Designing a minibinder against a bacterial tetratricopeptide repeat protein

The target is a bacterial tetratricopeptide repeat protein: MELNDLVYKKIVKLSEQGDELADNFKHDKAILKYEQALNLLPKPIYNWEAATWLFTALGDVYYLNDKYETSLNYFLEAEKCPDGLDNPFIYVRIGECFYELNNFKQAQDYLIRAYMLDGEEVFSDADPKYLNYIKALI

The starting minibinder is: DDDDDDDDEELRELLEALRSAPPSVSFSWLFRLVRSSPAFRRDRGDDDDLSSSSSSAGGAASRRRRRIMRLLLRAALERALR

The predicted pose of the binder on its target:
């Protein structure tokens, strides 16, 4: 699949603007920028690896805003897209979202998978409780 | 709102390596490169200096690591679109 250069540049610019807004804690505005970028991808969007990373960015903004159900849904969308499978960052975030939603069976599964892929370093940016939780199991 | 010169230089070099990596190089490999970089790892030391509380969710080091992760995601996006 090939993308028009103007559309390519527009997606990149919107993502850059979303990043800047998120860095300044303007989560609602950042979400709008990432969604605009996602909407510029030709259908079906699940064929684009770019969708993987836009869904991941959306999931992470919601995660940092403690909106774990919405965050989980976006990370699960990213998992369905190219290069989303076996991604330790996506997996650790899914596991953390399931943990906060009290789905401990799924939390355990995804957190252990993330640990097996990337070790304990993938947990170092989050509450230590997630790593501590799985260390008792493994 | 500082331009952190050391961070900008290291991050620029990292981003260029990420963008220039062949499509066969997975995100997992790129993520490992980011996490092993001096720019990413040095945040651990800074948290210990200034925080008198156990809470670190909104600290400067956490913000910097989140910024680095956003840069990784955008670099992966740019590579994926080309």
């Amino acid at each position: 699949m090939e993308l028009n250069d103007l559309v390519y540049k527009k997606i990149v610019k919107l993502s850059e603007q979303g990043d800047e807004l998120a860095d300044n804690f303007k989560h609602d505005k950042a979400i709008l920028k990432y969604e605009q970028a996602l909407n510029l991808l030709p259908k079906p969007i699940y064929n684009w690896e770019a969708a993987t990373w836009l869904f991941t960015a959306l999931g992470d903004v919601y995660y940092l805003n403690d909106k774990y159900e919405t965050s989980l849904n976006y990370f699960l969308e990213a998992e369905k897209c190219p290069d989303g499978l076996d991604n330790p960052f996506i997996y650790v975030r899914i596991g953390e979202c399931f943990y906060e939603l009290n789905n401990f069976k799924q939390a355990q599964d995804y957190l252990i998978r993330a640990y097996m892929l990337d070790g304990e370093e993938v947990f170092s940016d989050a509450d230590p409780k997630y790593l501590n939780y799985i260390k008792a199991l493994i | 709102d500082d331009d952190d010169d050391d961070d900008d230089e290291e991050l620029r070099e990292l981003l260029e390596a990420l963008r220039s990596a062949p499509p066969s190089v997975s995100f997992s490999w790129l993520f490992r490169l980011v996490r092993s970089s001096p720019a990413f790892r040095r945040d651990r030391g800074d948290d210990d200096d200034l925080s008198s509380s156990s809470s670190s969710a909104g600290g400067a080091a956490s913000r910097r690591r989140r910024r680095i992760m956003r840069l990784l995601l955008r670099a992966a996006l740019e590579r994926a679109l080309r």

All structures, and all judgments of stronger, weaker or unchanged binding, are computed rather than measured.

Would L77I, in the binder's fourth helix, help or hurt the interaction? It is predicted to hurt badly, so the starting design remains the reference, the best so far and the basis for the next candidate. L77 rests against target I11, A50 and L54, whereas isoleucine keeps only L54 and adds W53. Branching nearer the backbone probably suits this hydrophobic patch poorly.

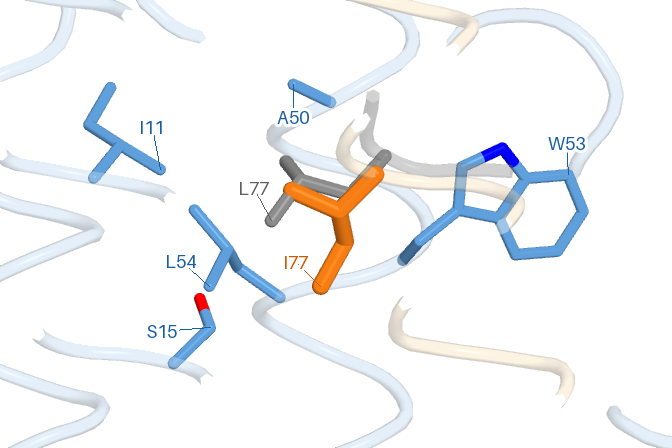
L77I is shown with the old side chain gray, the new one orange, and target I11, A50, W53 and L54 blue. In every panel, a dashed line is a polar contact in that particular model; some don't hold up in repeat predictions, and the text doesn't count them.

If we swap in L81F, near that helix's end, does the binder hold on any differently? Yes, its predicted hold is far weaker. Leucine nestles among target L3, Y8, I11 and A50, but this candidate cannot be placed reliably. The ring may be too bulky for the site.

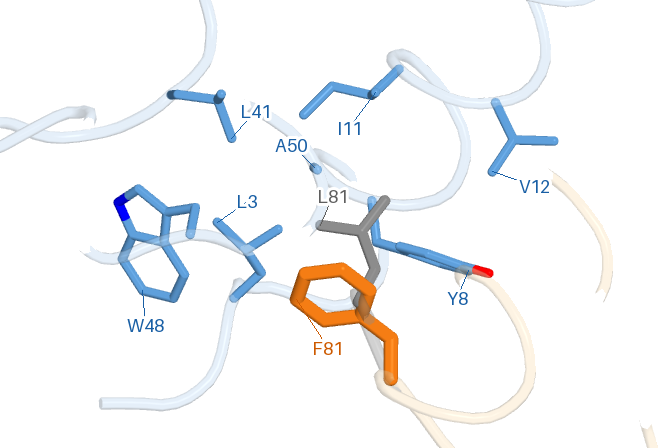
L81F is shown among target L3, Y8, I11 and A50.

Would one anticipate weaker binding from L77M combined with F27R and R35E in the second helix? Yes, much weaker binding is predicted. Methionine keeps leucine's contacts and adds others, while R27 trades target N87 for a salt bridge to D83. E35 loses arginine's salt bridges to target D118 and D125. Negative charge beside that acidic patch is a plausible culprit, though no replacement is isolated.

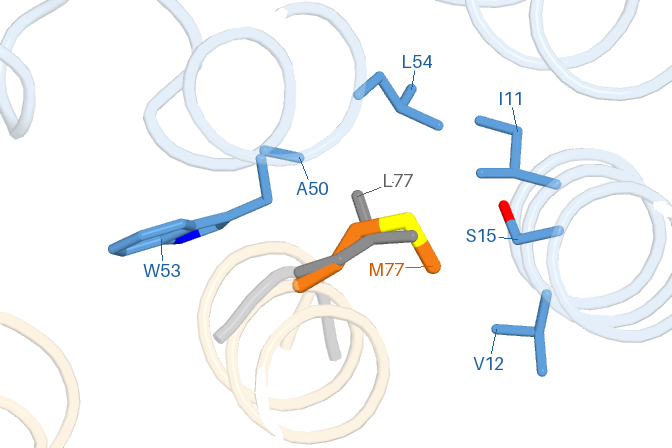
L77M is shown with target I11, V12, S15, A50, W53 and L54.

Would A80G, in the fourth helix, help or hurt? Neither, really: predicted binding is similar, and the reference stands. Alanine leans on target E49, which glycine only grazes, and binder L77 loses target I11 and A50. The methyl group seems dispensable.

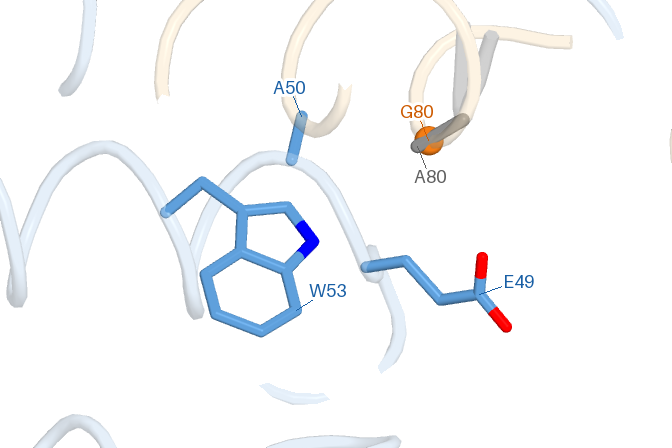
A80G is shown beside target E49, A50 and W53.

Does swapping in M69A, also in the fourth helix, alter the binder's hold? Yes, the computed hold falls sharply. Methionine lies against target F89, and with alanine no dependable binding arrangement emerges. A methyl group is probably too short to cover that ring.

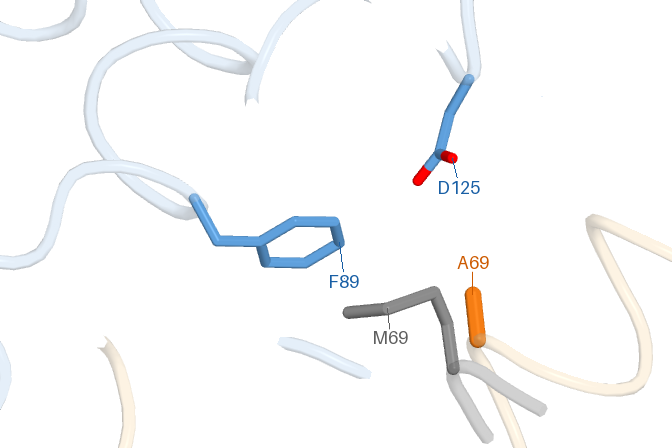
M69A is shown with target F89 and D125.

Would one expect R82Q, at the binder's tail, to bind less well than the reference? No, comparable binding is expected, and it is not kept. Both side chains merely brush target Y8, suggesting that this charge matters little.

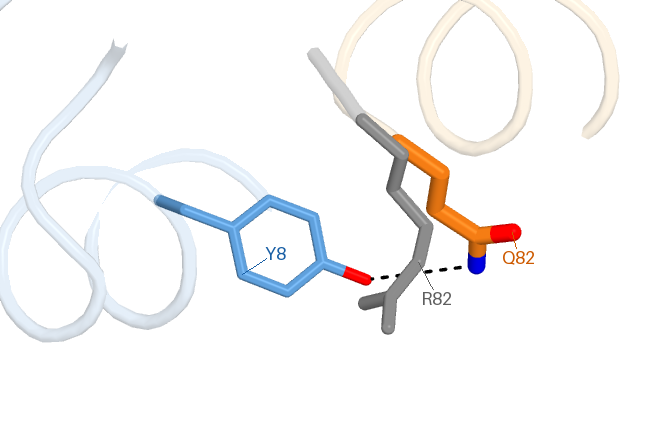
R82Q is shown near target Y8.

Would F31Y, in the second helix, help or hurt? It helps predicted binding and becomes the reference. Phenylalanine contacts target F89 and V122, while tyrosine keeps only F89 in this model. The aromatic ring survives and gains a hydroxyl, but the contacts do not explain the improvement.

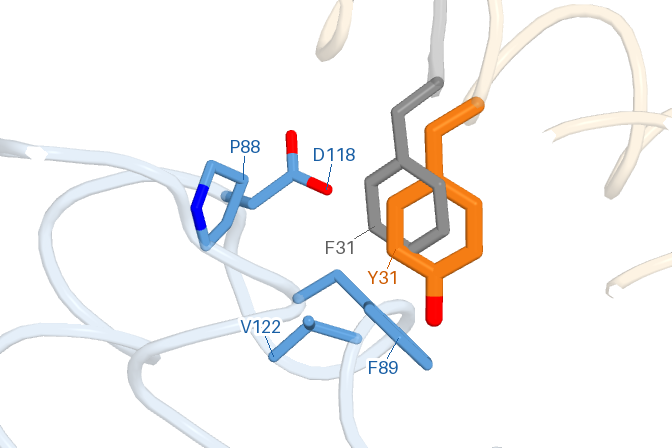
F31Y is shown with target P88, F89, D118 and V122.

If we swap S28Q into the same helix, does the hold change? Not really, by prediction, so serine stays. Both residues touch target P88, and the longer glutamine adds a hydrogen bond to the backbone of target D86. That bond may only repay the cost of displacing water.

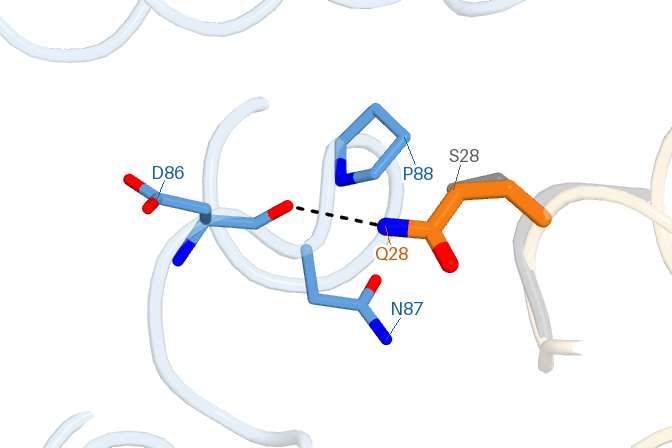
S28Q is shown beside target D86, N87 and P88.

Would one anticipate weaker binding from the loop replacement V25A? No, similar binding is predicted, and the reference is unchanged. Neither residue steadily touches the target. Elsewhere, binder S28 loses target P88 and binder R65 loses its salt bridge to D125, apparently at little cost.

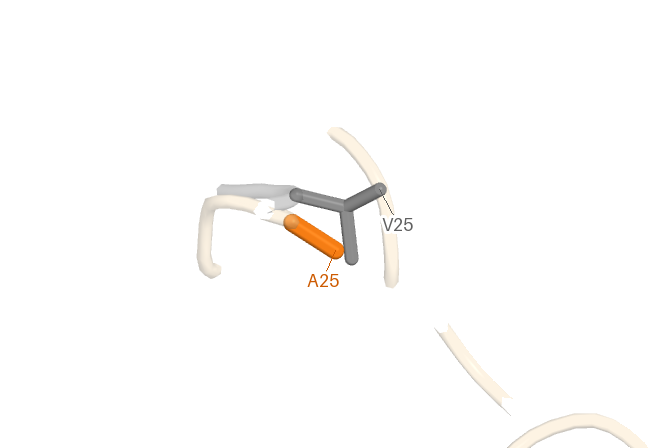
V25A is shown with no target residue close enough to draw.

Would R74Y, in the fourth helix, help or hurt? It hurts predicted binding. Arginine lies along target S15 and E16 and pairs with the charge of D19. Tyrosine instead touches target V12 and hydrogen-bonds to E16, and the binder shifts, with its R63 leaving target F25. The new contacts probably cannot make up for the lost salt bridge.

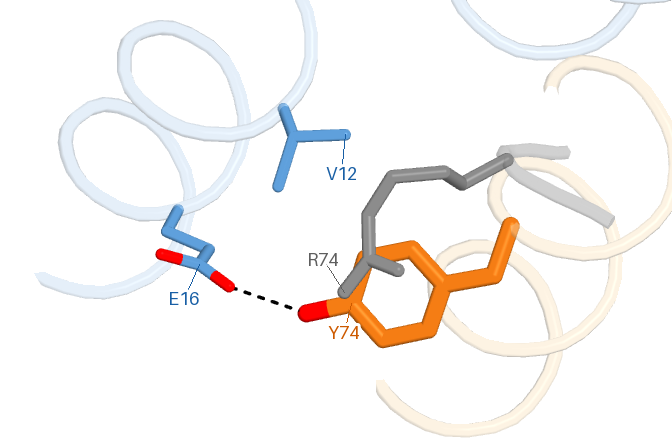
R74Y is shown with target V12 and E16, the old binder laid onto the new pose.

If we swap in A21M in a loop, with R66E and M69I in the fourth helix, does the binder hold on differently? Yes, it is predicted to hold better, and all three enter the reference. Position 21 still has no steady contact, while 66 and 69 keep target L64 and F89 respectively. Binder R35 gains a hydrogen bond to the backbone of target E121, and binder R65 loses its bridge to D125. Isoleucine may fit F89 better, but no single replacement can be credited.

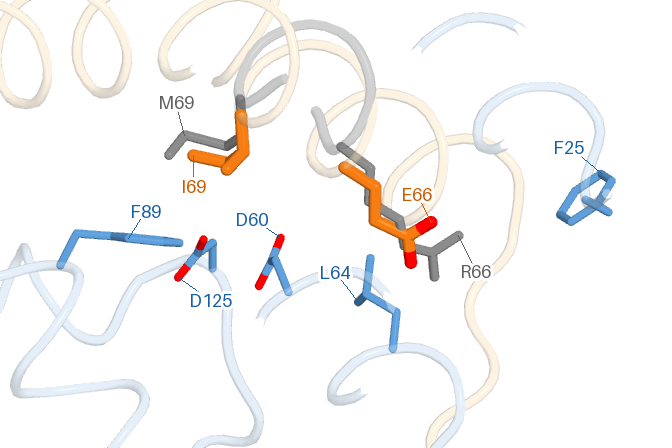
M69I and R66E are shown with target F25, D60, L64, F89 and D125.

Should S28Q, S53R and R63I together bind less well than the reference? No, comparable binding is expected, and none is kept. Q28 rests on target P88 and hydrogen-bonds to D118 and the L117 backbone, while binder R35 loses its backbone bond to E121, perhaps offsetting the gain. Loop position 53 finds no steady partner, and I63 touches target F25 as arginine does.

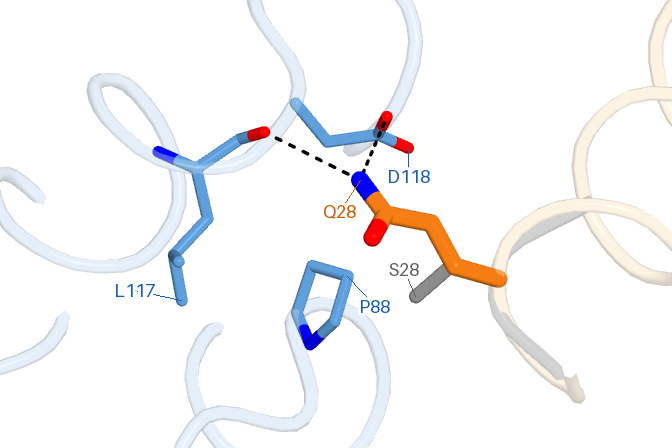
S28Q is shown with target P88, L117 and D118.

Would R35A, R67A and L77F together help or hurt? They hurt predicted binding greatly. A35 gives up target D118 and E121, and A67, in the fourth helix, gives up target D23. F77 adds target S15 and W53, but the binder shifts, parting its F27 from W53 and N87 and its Y31 from F89. Both lost charge and added bulk could contribute.

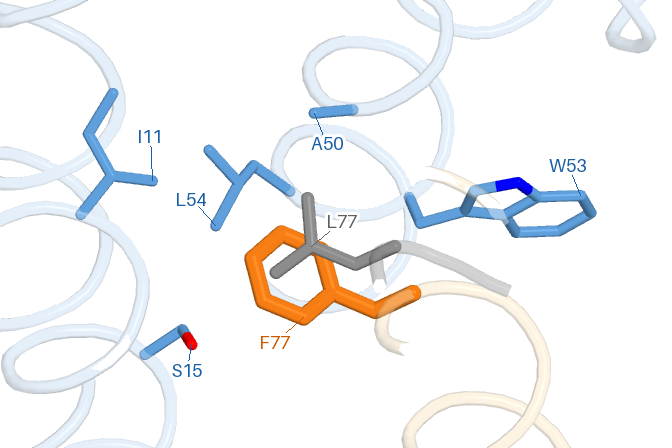
L77F is shown among target I11, S15, A50, W53 and L54.

Does swapping A76F into the fourth helix change the hold? Yes, the modelled hold weakens. Both residues sit against target W53. Binder L73 and A80 gain contacts, but binder F27 loses target N87. The larger ring may disturb the packing around the tryptophan.

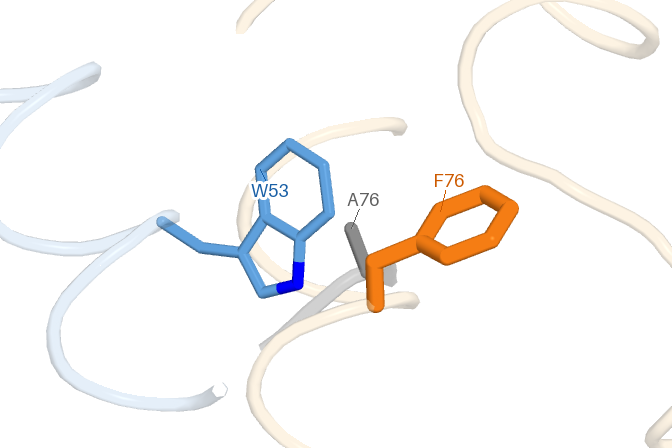
A76F is shown beside target W53.

Would one anticipate weaker binding from F27L, R44I and E66M together? Yes, far weaker binding is predicted. In the reference, F27 meets target W53, N87 and F89, third-helix R44 forms a salt bridge with target E121, and E66 touches target L64. The candidate's placement is too uncertain to read contacts from. Losing the ring or the bridge could matter, but their effects cannot be separated.

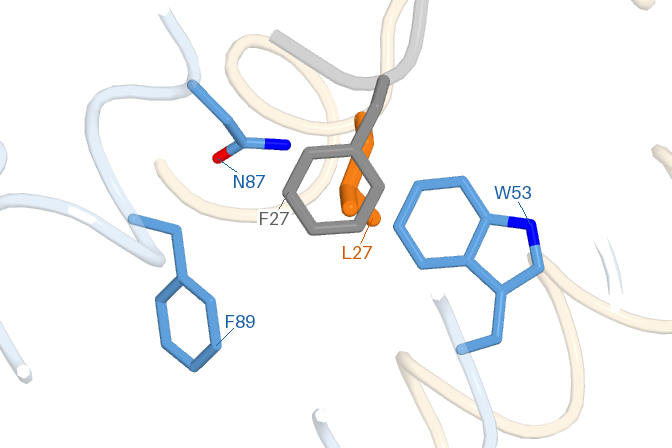
F27L is shown with target W53, N87 and F89.

Would S53R alone help or hurt? Neither, as computed, so the reference stands. Binder R35 picks up target V122, but neither residue at loop position 53 engages the target steadily, which probably leaves the added charge with little to do.

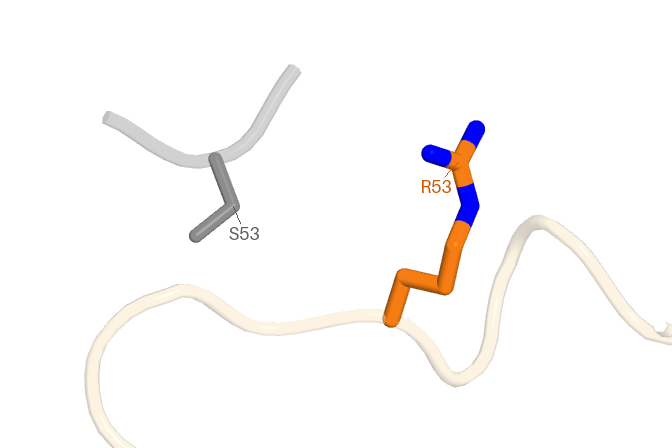
S53R is shown with the old binder laid onto the new pose and no target residue nearby.

If we swap R63Q into the fourth helix, is the hold any different? Not really; the predicted hold is similar, and arginine stays. Both side chains lie against target F25, a contact that seems not to need a charge.

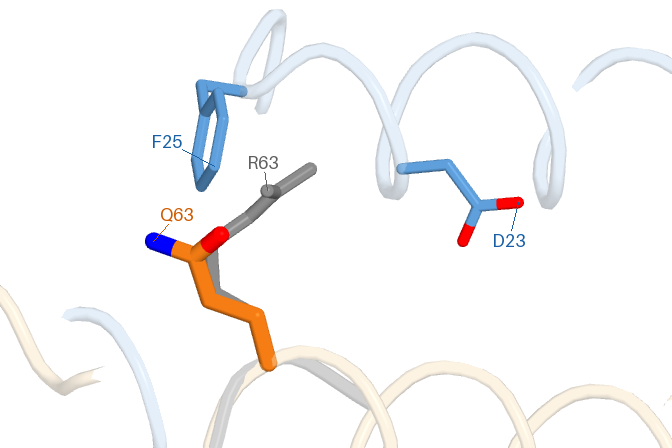
R63Q is shown with target D23 and F25.

Would one expect R35H to bind less well than the reference? Yes, weaker binding is expected. Histidine still touches target E121 and hydrogen-bonds to S124 and D125, but forfeits the D118 salt bridge and the E121 backbone bond. Binder Y31 gains a hydrogen bond to target D125, while binder F27 loses F89. A shorter, mostly neutral side chain probably serves this acidic patch less well.

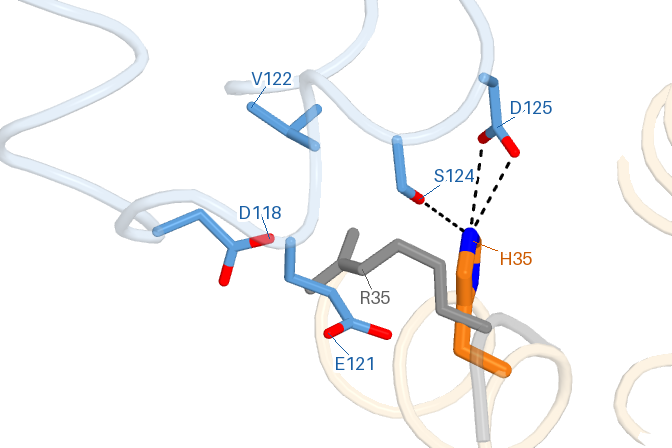
R35H is shown with target D118, E121, S124 and D125.

Would R74Y help or hurt on the present reference? It is predicted to hurt severely, more than it does on the earlier one. Arginine's partners are again target S15, E16 and D19, but the candidate now has no trustworthy placement. The missing salt bridge is again a likely cause, though the contacts do not explain the larger penalty.

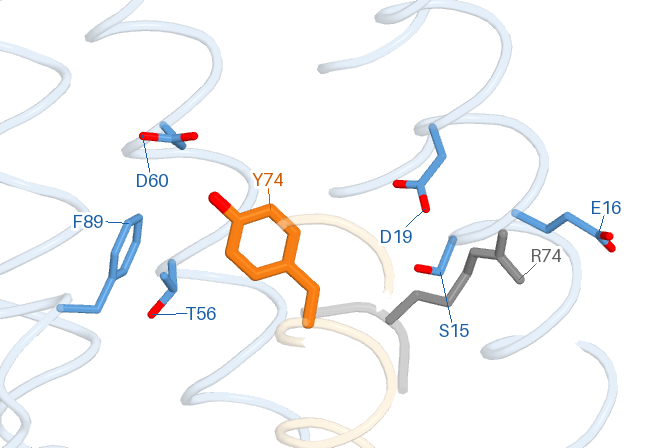
R74Y is shown with target S15, E16 and D19, the candidate laid onto the earlier design's pose.

The best design carries A21M, F31Y, R66E and M69I. It is predicted to bind far better than the start, and its interface is modelled with confidence.

Its sequence is: DDDDDDDDEELRELLEALRSMPPSVSFSWLYRLVRSSPAFRRDRGDDDDLSSSSSSAGGAASRRRERIIRLLLRAALERALR

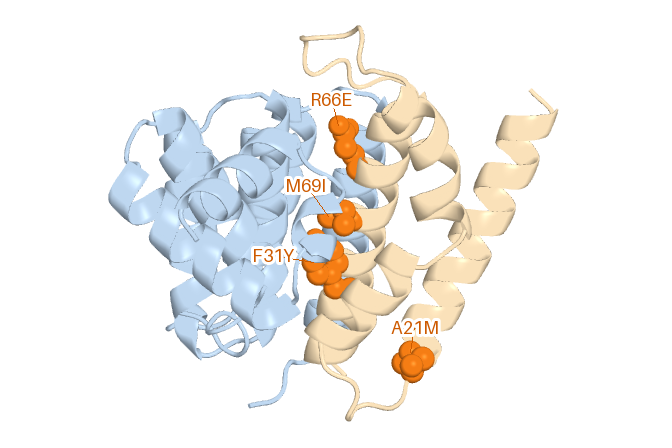
The whole complex is shown with the target pale blue, the binder pale orange, and side chains that differ from the start as orange spheres.

The predictions favor well-fitted hydrophobic side chains along the binder's fourth helix: leucine at 77 and 81 around target I11 and A50, a small alanine at 76 against W53, and isoleucine or methionine at 69 against F89. In the second helix they favor tyrosine at 31, which meets target F89 and V122 in the final model. F27 also appears worth keeping, although it is only ever replaced alongside other residues.

They also favor arginine facing the target's acids, particularly binder R35 with D118 and binder R74 with D19. Binder R32, R44 and R70 form further salt bridges, whose separate worth is untested. Binder positions 25, 28, 53, 63, 80 and 82 tolerate the replacements tried without predicted gain. The changes to avoid are phenylalanine at 76 or 81, isoleucine at 77, alanine at 69, and giving up arginine at 35 or 74, even in exchange for new hydrogen bonds.